# Mutating a minibinder against a Paraburkholderia universal stress protein

The target, a universal stress protein from Paraburkholderia: MYRTILVAIDGSSSSRLALREAVRLAASTQGIVHAIHVVDHAPVFAYTDLDPVELVDAMRKSGRVLLADAEQACAAAHVTCHVELVEPATLSDDVASIVQRYAEQVHADLVVLGTHGRRGVRRLMLGSVAERFLRCSNCAVLLMRDDDSQERTPRD

The starting design, a minibinder of 88 residues: QSVEFRLNDPEDPNEPIIFEAFFSDPDGDRVAGLVIRQYPGEPPKFTEEAGEDVIRFMKTLFPEYMTEEAIAEFRAMWAKAIEAVKAQ

The predicted pose of the binder on its target:
């Protein structure tokens, strides 16, 4: 039974769906949720006069808001939640490696990820994504795609 | 809408045994996927008990996909995964 669930959140609609599904499952298993946000230190400030320290601080503040929202979702469902803002160890450290290390560290048995699905693609390439992103001795991977926002209207 | 199960049991003993479930909406677009990998030398992930846990998990998250036929197909494929681990 999946009781230690890791979810990576980035504010996208697919990551919000992933969080919602992780919380729903943890509620049913009486499990716990680890929600992490990876701060992307992308070199976008190579194209701007902005102070890099202020840029990174703004990204951290934005990430903390996402994590506070995750805490609130878990609390509303009476699910134990641990949140963490995670930063890359090197400039080449990617999100998949960070998620993998964190999953091993907390002994997650399920990782739930949102993915931006390819529009018009009939086939989601889940096997190759999982092979590249995560190895865990007791870990399953659930990928969730949502091309449309969760704000869909109540009409059909 | 549909769920499809796939088992990759590679001939190379250094590669993992991979079980996948793909969930597709009525338009045929895949909206979710579950991947379970068994690497050589790891404790078995493909056991009868684990398979019943996966059924419960899928019923919880994707109840509209888990018909009696889908559950039977899952169990048949999961049994093949169990045998693949035993052959290691």
């Amino acid at each position: 039974m999946y009781r230690t669930i890791l979810v990576a959140i980035d504010g996208s609609s697919s990551s919000r769906l992933a969080l919602r599904e992780a919380v729903r499952l943890a509620a049913s298993t009486q499990g716990i949720v680890h929600a992490i946000h990876v701060v992307d230190h992308a070199p976008v400030f190579a194209y701007t006069d902005l102070d890099p320290v202020e840029l990174v601080d703004a990204m951290r503040k934005s990430g903390r808001v996402l994590l506070a929202d995750a805490e609130q979702a878990c609390a509303a469902a009476h699910v134990t939640c641990h949140v963490e803002l995670v930063e890359p160890a090197t400039l080449s450290d990617d999100v998949a490696s960070i998620v993998q290390r964190y999953a091993e560290q907390v002994h997650a048995d399920l990782v739930v990820l949102g993915t931006h699905g390819r529009r018009g693609v009939r086939r989601l390439m889940l096997g190759s994504v999982a092979e590249r992103f995560l190895r865990c001795s007791n870990c399953a991977v659930l990928l969730m795609r949502d091309d449309d926002s969760q704000e869909r209207t109540p009409r059909d | 809408q549909s769920v499809e199960f796939r088992l990759n049991d590679p001939e190379d003993p250094n590669e993992p045994i991979i079980f996948e479930a793909f969930f597709s909406d009525p338009d045929g677009d895949r909206v979710a996927g579950l991947v379970i990998r068994q690497y050589p030398g790891e404790p078995p992930k493909f056991t009868e008990e684990a398979g019943e846990d996966v059924i419960r998990f899928m019923k919880t998250l994707f109840p509209e996909y888990m018909t009696e036929e889908a559950i039977a197909e899952f169990r048949a494929m999961w049994a093949k995964a169990i045998e693949a681990v035993k052959a290691q």

In the starting model, the binder's third strand paired with a target strand, with backbone hydrogen bonds joining binder V31, G33 and V35 to target R145, L143 and V141. The binder's first helix lay against target M1, Y2, R24, L25, L110 and L142, while the loop preceding its third strand met target R123. All structures and outcomes here are computed predictions, untested by experiment.

## 1. L61→Y

Binder L61, in the first helix, made a backbone hydrogen bond with target R24. The predicted affinity with L61→Y showed a steep decline from the starting design.

The candidate could not be placed reliably on the target, so its contacts were unknown. Tyrosine may have been too bulky to fit against the target helix. Leucine stayed.

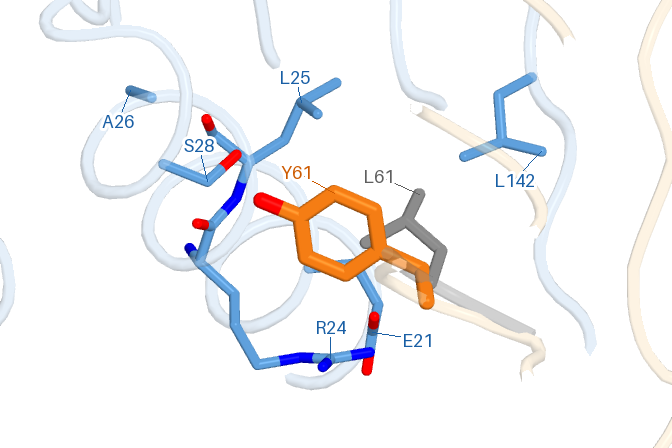
L61→Y laid onto the earlier design's pose, with the old side chain gray, the new one orange and target residues, including E21, R24 and L25, blue. Here and below, any dashes link polar atoms that lie close in one sampled model; a bond that most other predictions lack is treated as absent in the text.

## 2. T60→N

The neighbouring binder residue, T60, also made a backbone hydrogen bond with target R24. T60→N left the design a much weaker predicted binder than the start.

No dependable pose emerged. Asparagine lacks threonine's methyl group and carries a polar amide, which may have been a poor match near target L25. The mutation was dropped.

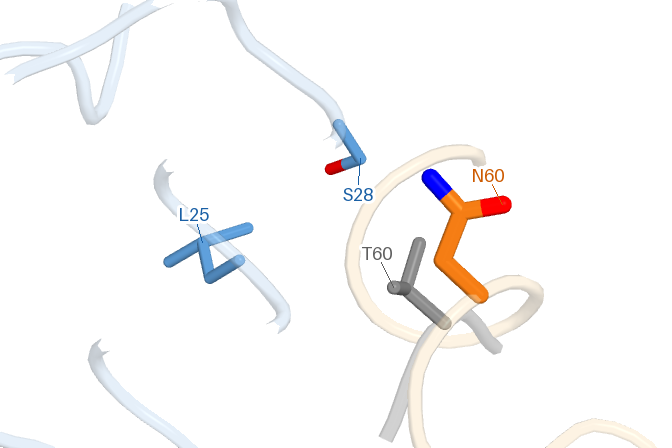
T60→N with target L25 and S28.

## 3. F57→V

Binder F57 reached from the first helix into a hydrophobic patch of target Y2, L25, L110 and L142. Modelled binding under F57→V was preserved at about the starting level.

Valine still touched target Y2 and L25 but lost L110 and L142. Elsewhere, binder L34 picked up target L142, and binder V35 lost target A130. The new L34 contact may have offset the missing ring. With no clear gain, F57 remained.

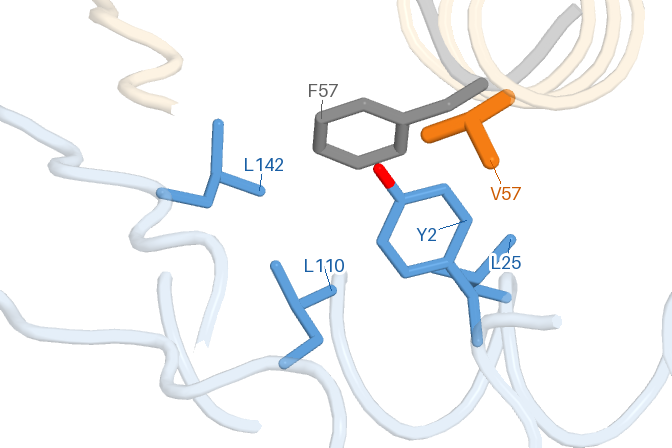
F57→V with target Y2, L25, L110 and L142.

## 4. D53→H

Binder D53, also in the first helix, rested against target M1 and hydrogen-bonded to its backbone. Computed affinity with D53→H fell far below that of the start.

The model gave no trustworthy arrangement of the complex. A small, negative side chain plausibly suited the target's amino terminus better than a larger, mostly neutral ring. Aspartate was kept.

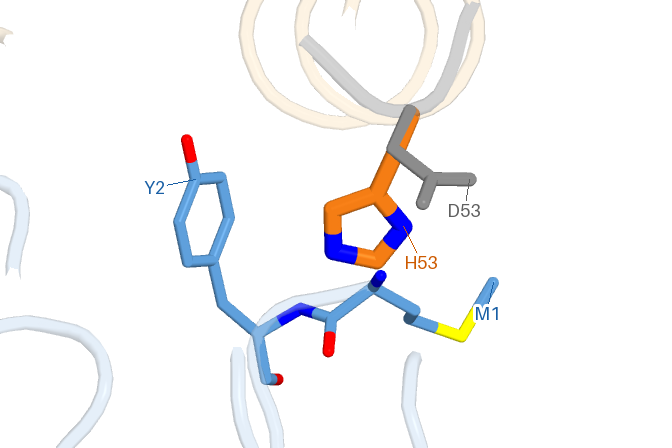
D53→H laid onto the earlier design's pose, with target M1 and Y2.

## 5. R30→E

Binder R30, in the loop before the third strand, lay against target R123 and made a backbone hydrogen bond with target R145. R30→E made the design a far stronger predicted binder, and it became the best design so far.

Glutamate kept those contacts, added a backbone-to-backbone hydrogen bond with target R122, and both touched target L124 and bonded to its backbone. Binder L61 also settled against target R24 and L25. Replacing a positive charge with a negative one probably relieved repulsion among the target's arginines and let the loop sit closer.

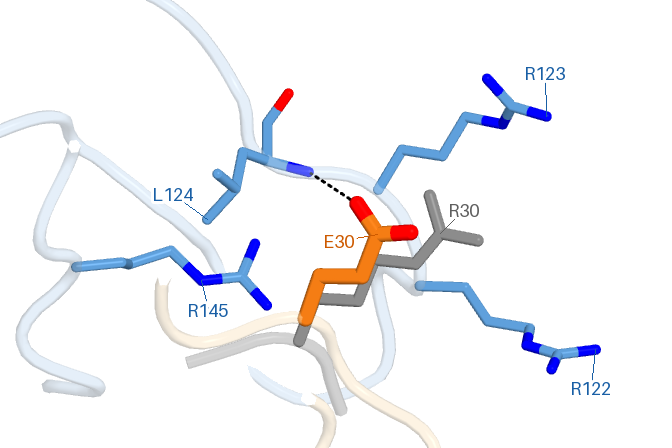
R30→E with target R122, R123, L124 and R145.

## 6. A32→G

Binder A32, in the third strand, touched target M144. Under A32→G, predicted binding was severely impaired relative to the best design so far.

The candidate's position on the target was unresolved. Glycine removes the methyl group and makes the backbone more flexible, so it may have cost both packing and strand stability. Alanine stayed.

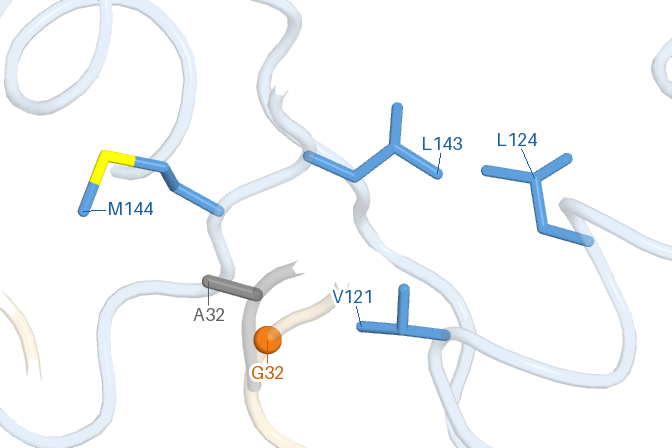
A32→G with target V121, L124, L143 and M144.

## 7. I36→E and K45→Y

Binder I36, in the third strand, only grazed target Y2 and A140, while binder K45, in a loop, hydrogen-bonded to the backbone of target N138. Expected affinity with I36→E and K45→Y dropped sharply from the best design so far, and neither was kept.

There was no reliable pose to inspect. Glutamate may have put a charge in nonpolar surroundings, or tyrosine may have broken the lysine's hydrogen bond, but the effects could not be separated.

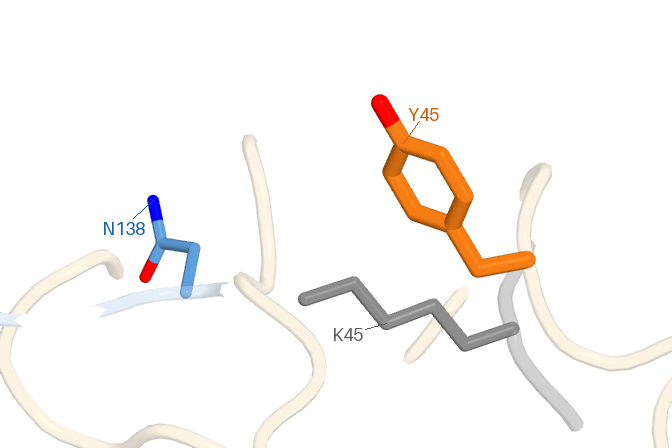
K45→Y laid onto the earlier design's pose, with target N138.

## 8. G28→Q

Binder G28, in the loop before the third strand, made only glancing contact with target R122. G28→Q left a far weaker binder, by prediction, than the best design so far.

The complex could not be modelled with confidence. Glycine allows backbone angles that other residues resist, and the loop may have depended on that freedom. G28 was retained.

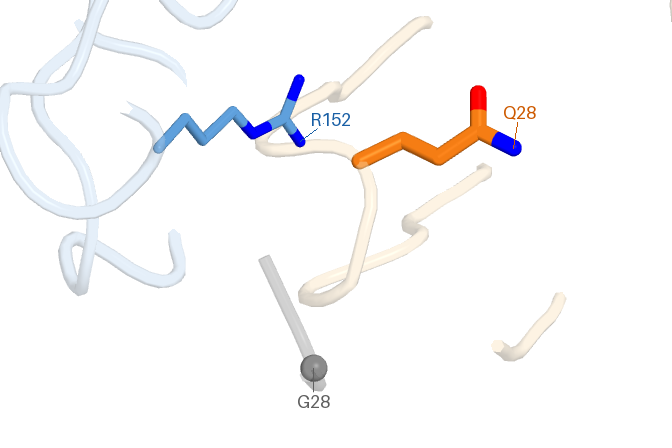
G28→Q laid onto the earlier design's pose, with target R152.

## 9. D9→V

Binder D9 sat in a loop with no lasting contact with the target. Predicted binding under D9→V was improved, and the mutation joined R30→E in the best design so far.

Valine made no stable contact either, so the interface contacts did not explain the gain.

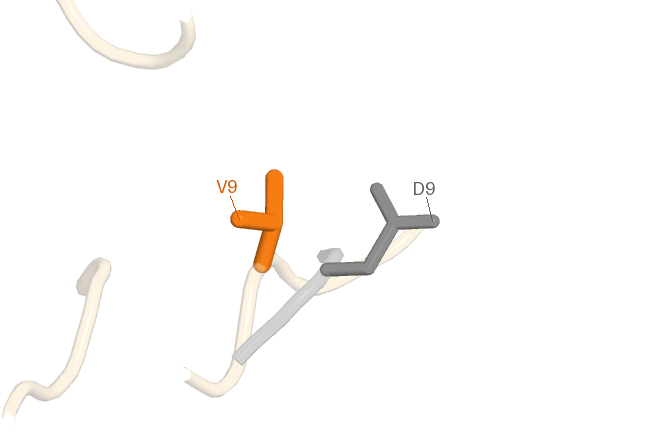
D9→V, with no target residue close enough to be drawn.

## 10. V54→I

Binder V54, in the first helix, leaned on target Y2. Computed affinity with V54→I declined from the best design so far, and valine stayed.

Isoleucine touched the same tyrosine, so the contacts offered no clear explanation. Its extra carbon may have crowded an already snug fit.

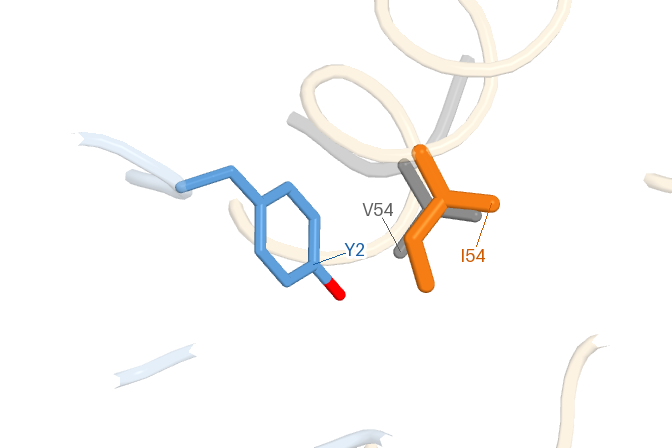
V54→I with target Y2.

## 11. D29→V and E30→H

Binder loop residue D29 lay near the like charge of target D147, while binder E30 engaged target R122, R123, L124 and R145. Together, D29→V and E30→H left a much weaker predicted binder than the best design so far, and both were discarded.

Valine rested on target R122, histidine kept the glutamate's contacts, and binder L61 lost a contact with target E21. With so much intact, the likelier cause was the removal of negative charge beside the target's arginines, though neither mutation could be blamed alone.

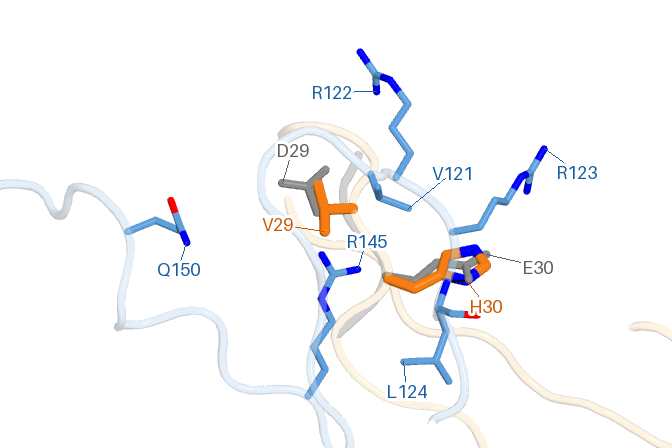
D29→V and E30→H with target residues including R122, R123, L124 and R145.

## 12. G33→L and R37→K

In the third strand, binder G33 paired with the backbone of target L143, and binder R37 hydrogen-bonded to the backbone of target L134. Modelled binding under G33→L and R37→K was improved, and both were carried into the best design so far.

Leucine kept the strand pairing and added packing against target L143. Lysine bonded to the backbones of target L134, R135 and S137, around a helix end, where exposed carbonyls generally welcome a positive charge. Binder Y39 gained contact with target N138, while binder A32 lost target M144. Either mutation, or both, could have supplied the benefit.

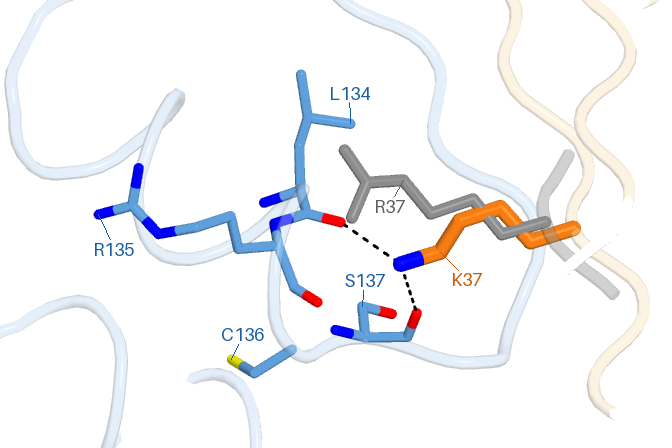
R37→K with target L134, R135, C136 and S137.

## 13. E42→A and F57→L

Binder E42, in a loop, hydrogen-bonded to target N138, and binder F57 still covered target Y2, L25, L110 and L142. Predicted affinity with E42→A and F57→L showed no real departure from the best design so far, and the pair was not adopted.

Alanine made no stable target contact, and leucine reached only target Y2 and L25. Binder L34 again picked up target L142, and binder D53 touched target Y2. As with F57→V, neighbours appeared to compensate for a smaller hydrophobic side chain.

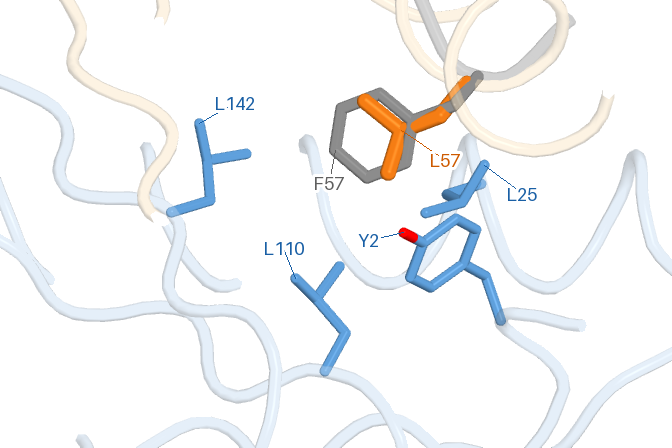
F57→L with target Y2, L25, L110 and L142.

## 14. D29→Y

In the best design so far, binder D29 lay against target R122 and formed a salt bridge with target R155. D29→Y left an about equally good predicted binder, so aspartate stayed.

Tyrosine gave up the salt bridge and spread over target V121, R122 and R152. Binder D25 gained a salt bridge with target R152, binder D27 a backbone hydrogen bond with target R122, and binder A32 contact with target M144. Binder E30 lost its packing against target R122. These gains and losses may have cancelled.

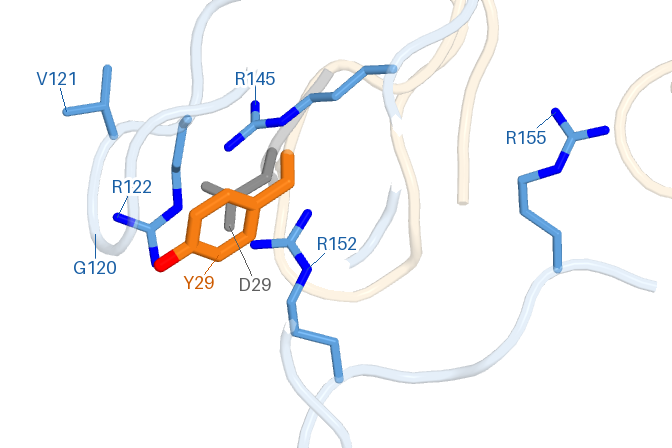
D29→Y with target residues including V121, R122, R152 and R155.

## 15. D29→T

D29→T replaced the same binder aspartate, which touched target R122 and paired with target R155. Computed binding was essentially preserved, and the best design so far was unchanged.

Threonine touched target R122 without the salt bridge. Binder D27, E30 and A32 changed contacts as they had with tyrosine, and binder L33 reached target L124. Position 29 thus seemed not to need a charge, which hinted, without proving it, that E30→H mattered more in candidate 11.

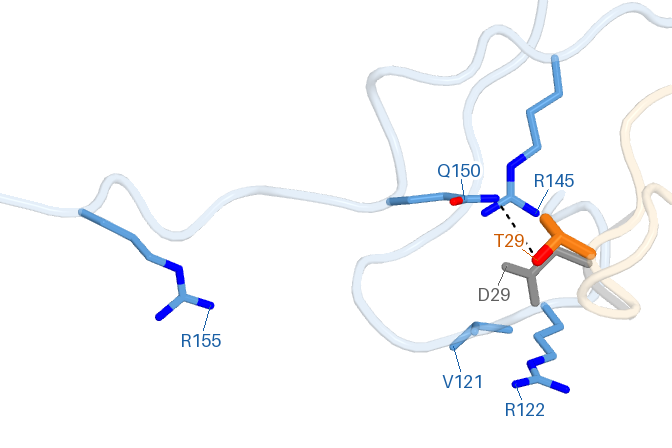
D29→T with target residues including V121, R122 and R155.

## The best design overall

The best design carried D9→V, R30→E, G33→L and R37→K, and was predicted to bind far better than the start.

Its sequence: QSVEFRLNVPEDPNEPIIFEAFFSDPDGDEVALLVIKQYPGEPPKFTEEAGEDVIRFMKTLFPEYMTEEAIAEFRAMWAKAIEAVKAQ

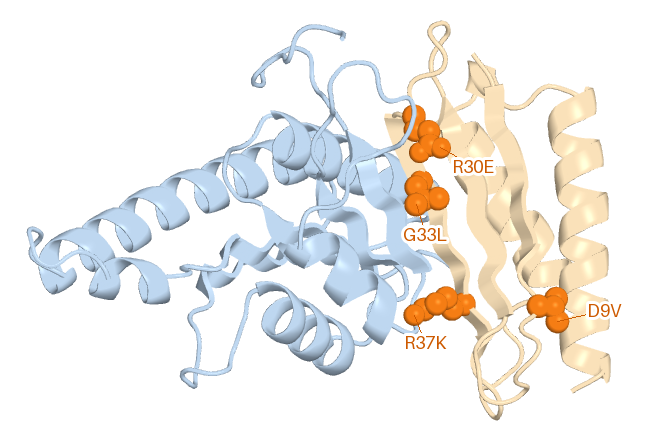
The final complex, with the target pale blue, the binder pale orange and the side chains that differ from the start as orange spheres.

## What this target wants from a binder

The predictions favored a binder strand pairing with target V141, L143 and R145 through positions 35, 33 and 31. The clearest single gain came from glutamate at binder position 30, facing the target's arginine-rich loop. Leucine at 33 and lysine at 37 were favored as a pair, offering hydrophobic packing and hydrogen bonds to the target backbone. Valine at 9 helped for reasons the contacts did not reveal.

Along the binder helix, the models favored aspartate at 53, valine at 54, threonine at 60 and leucine at 61. Position 57 accepted smaller hydrophobic residues, and loop position 29 accepted tyrosine or threonine.

The predictions argued against arginine at binder position 30, larger replacements at 53, 54 and 61, asparagine at 60, glutamine for the loop glycine at 28, and glycine at strand position 32. They also disfavored I36→E with K45→Y, and D29→V with E30→H, each judged only as a pair.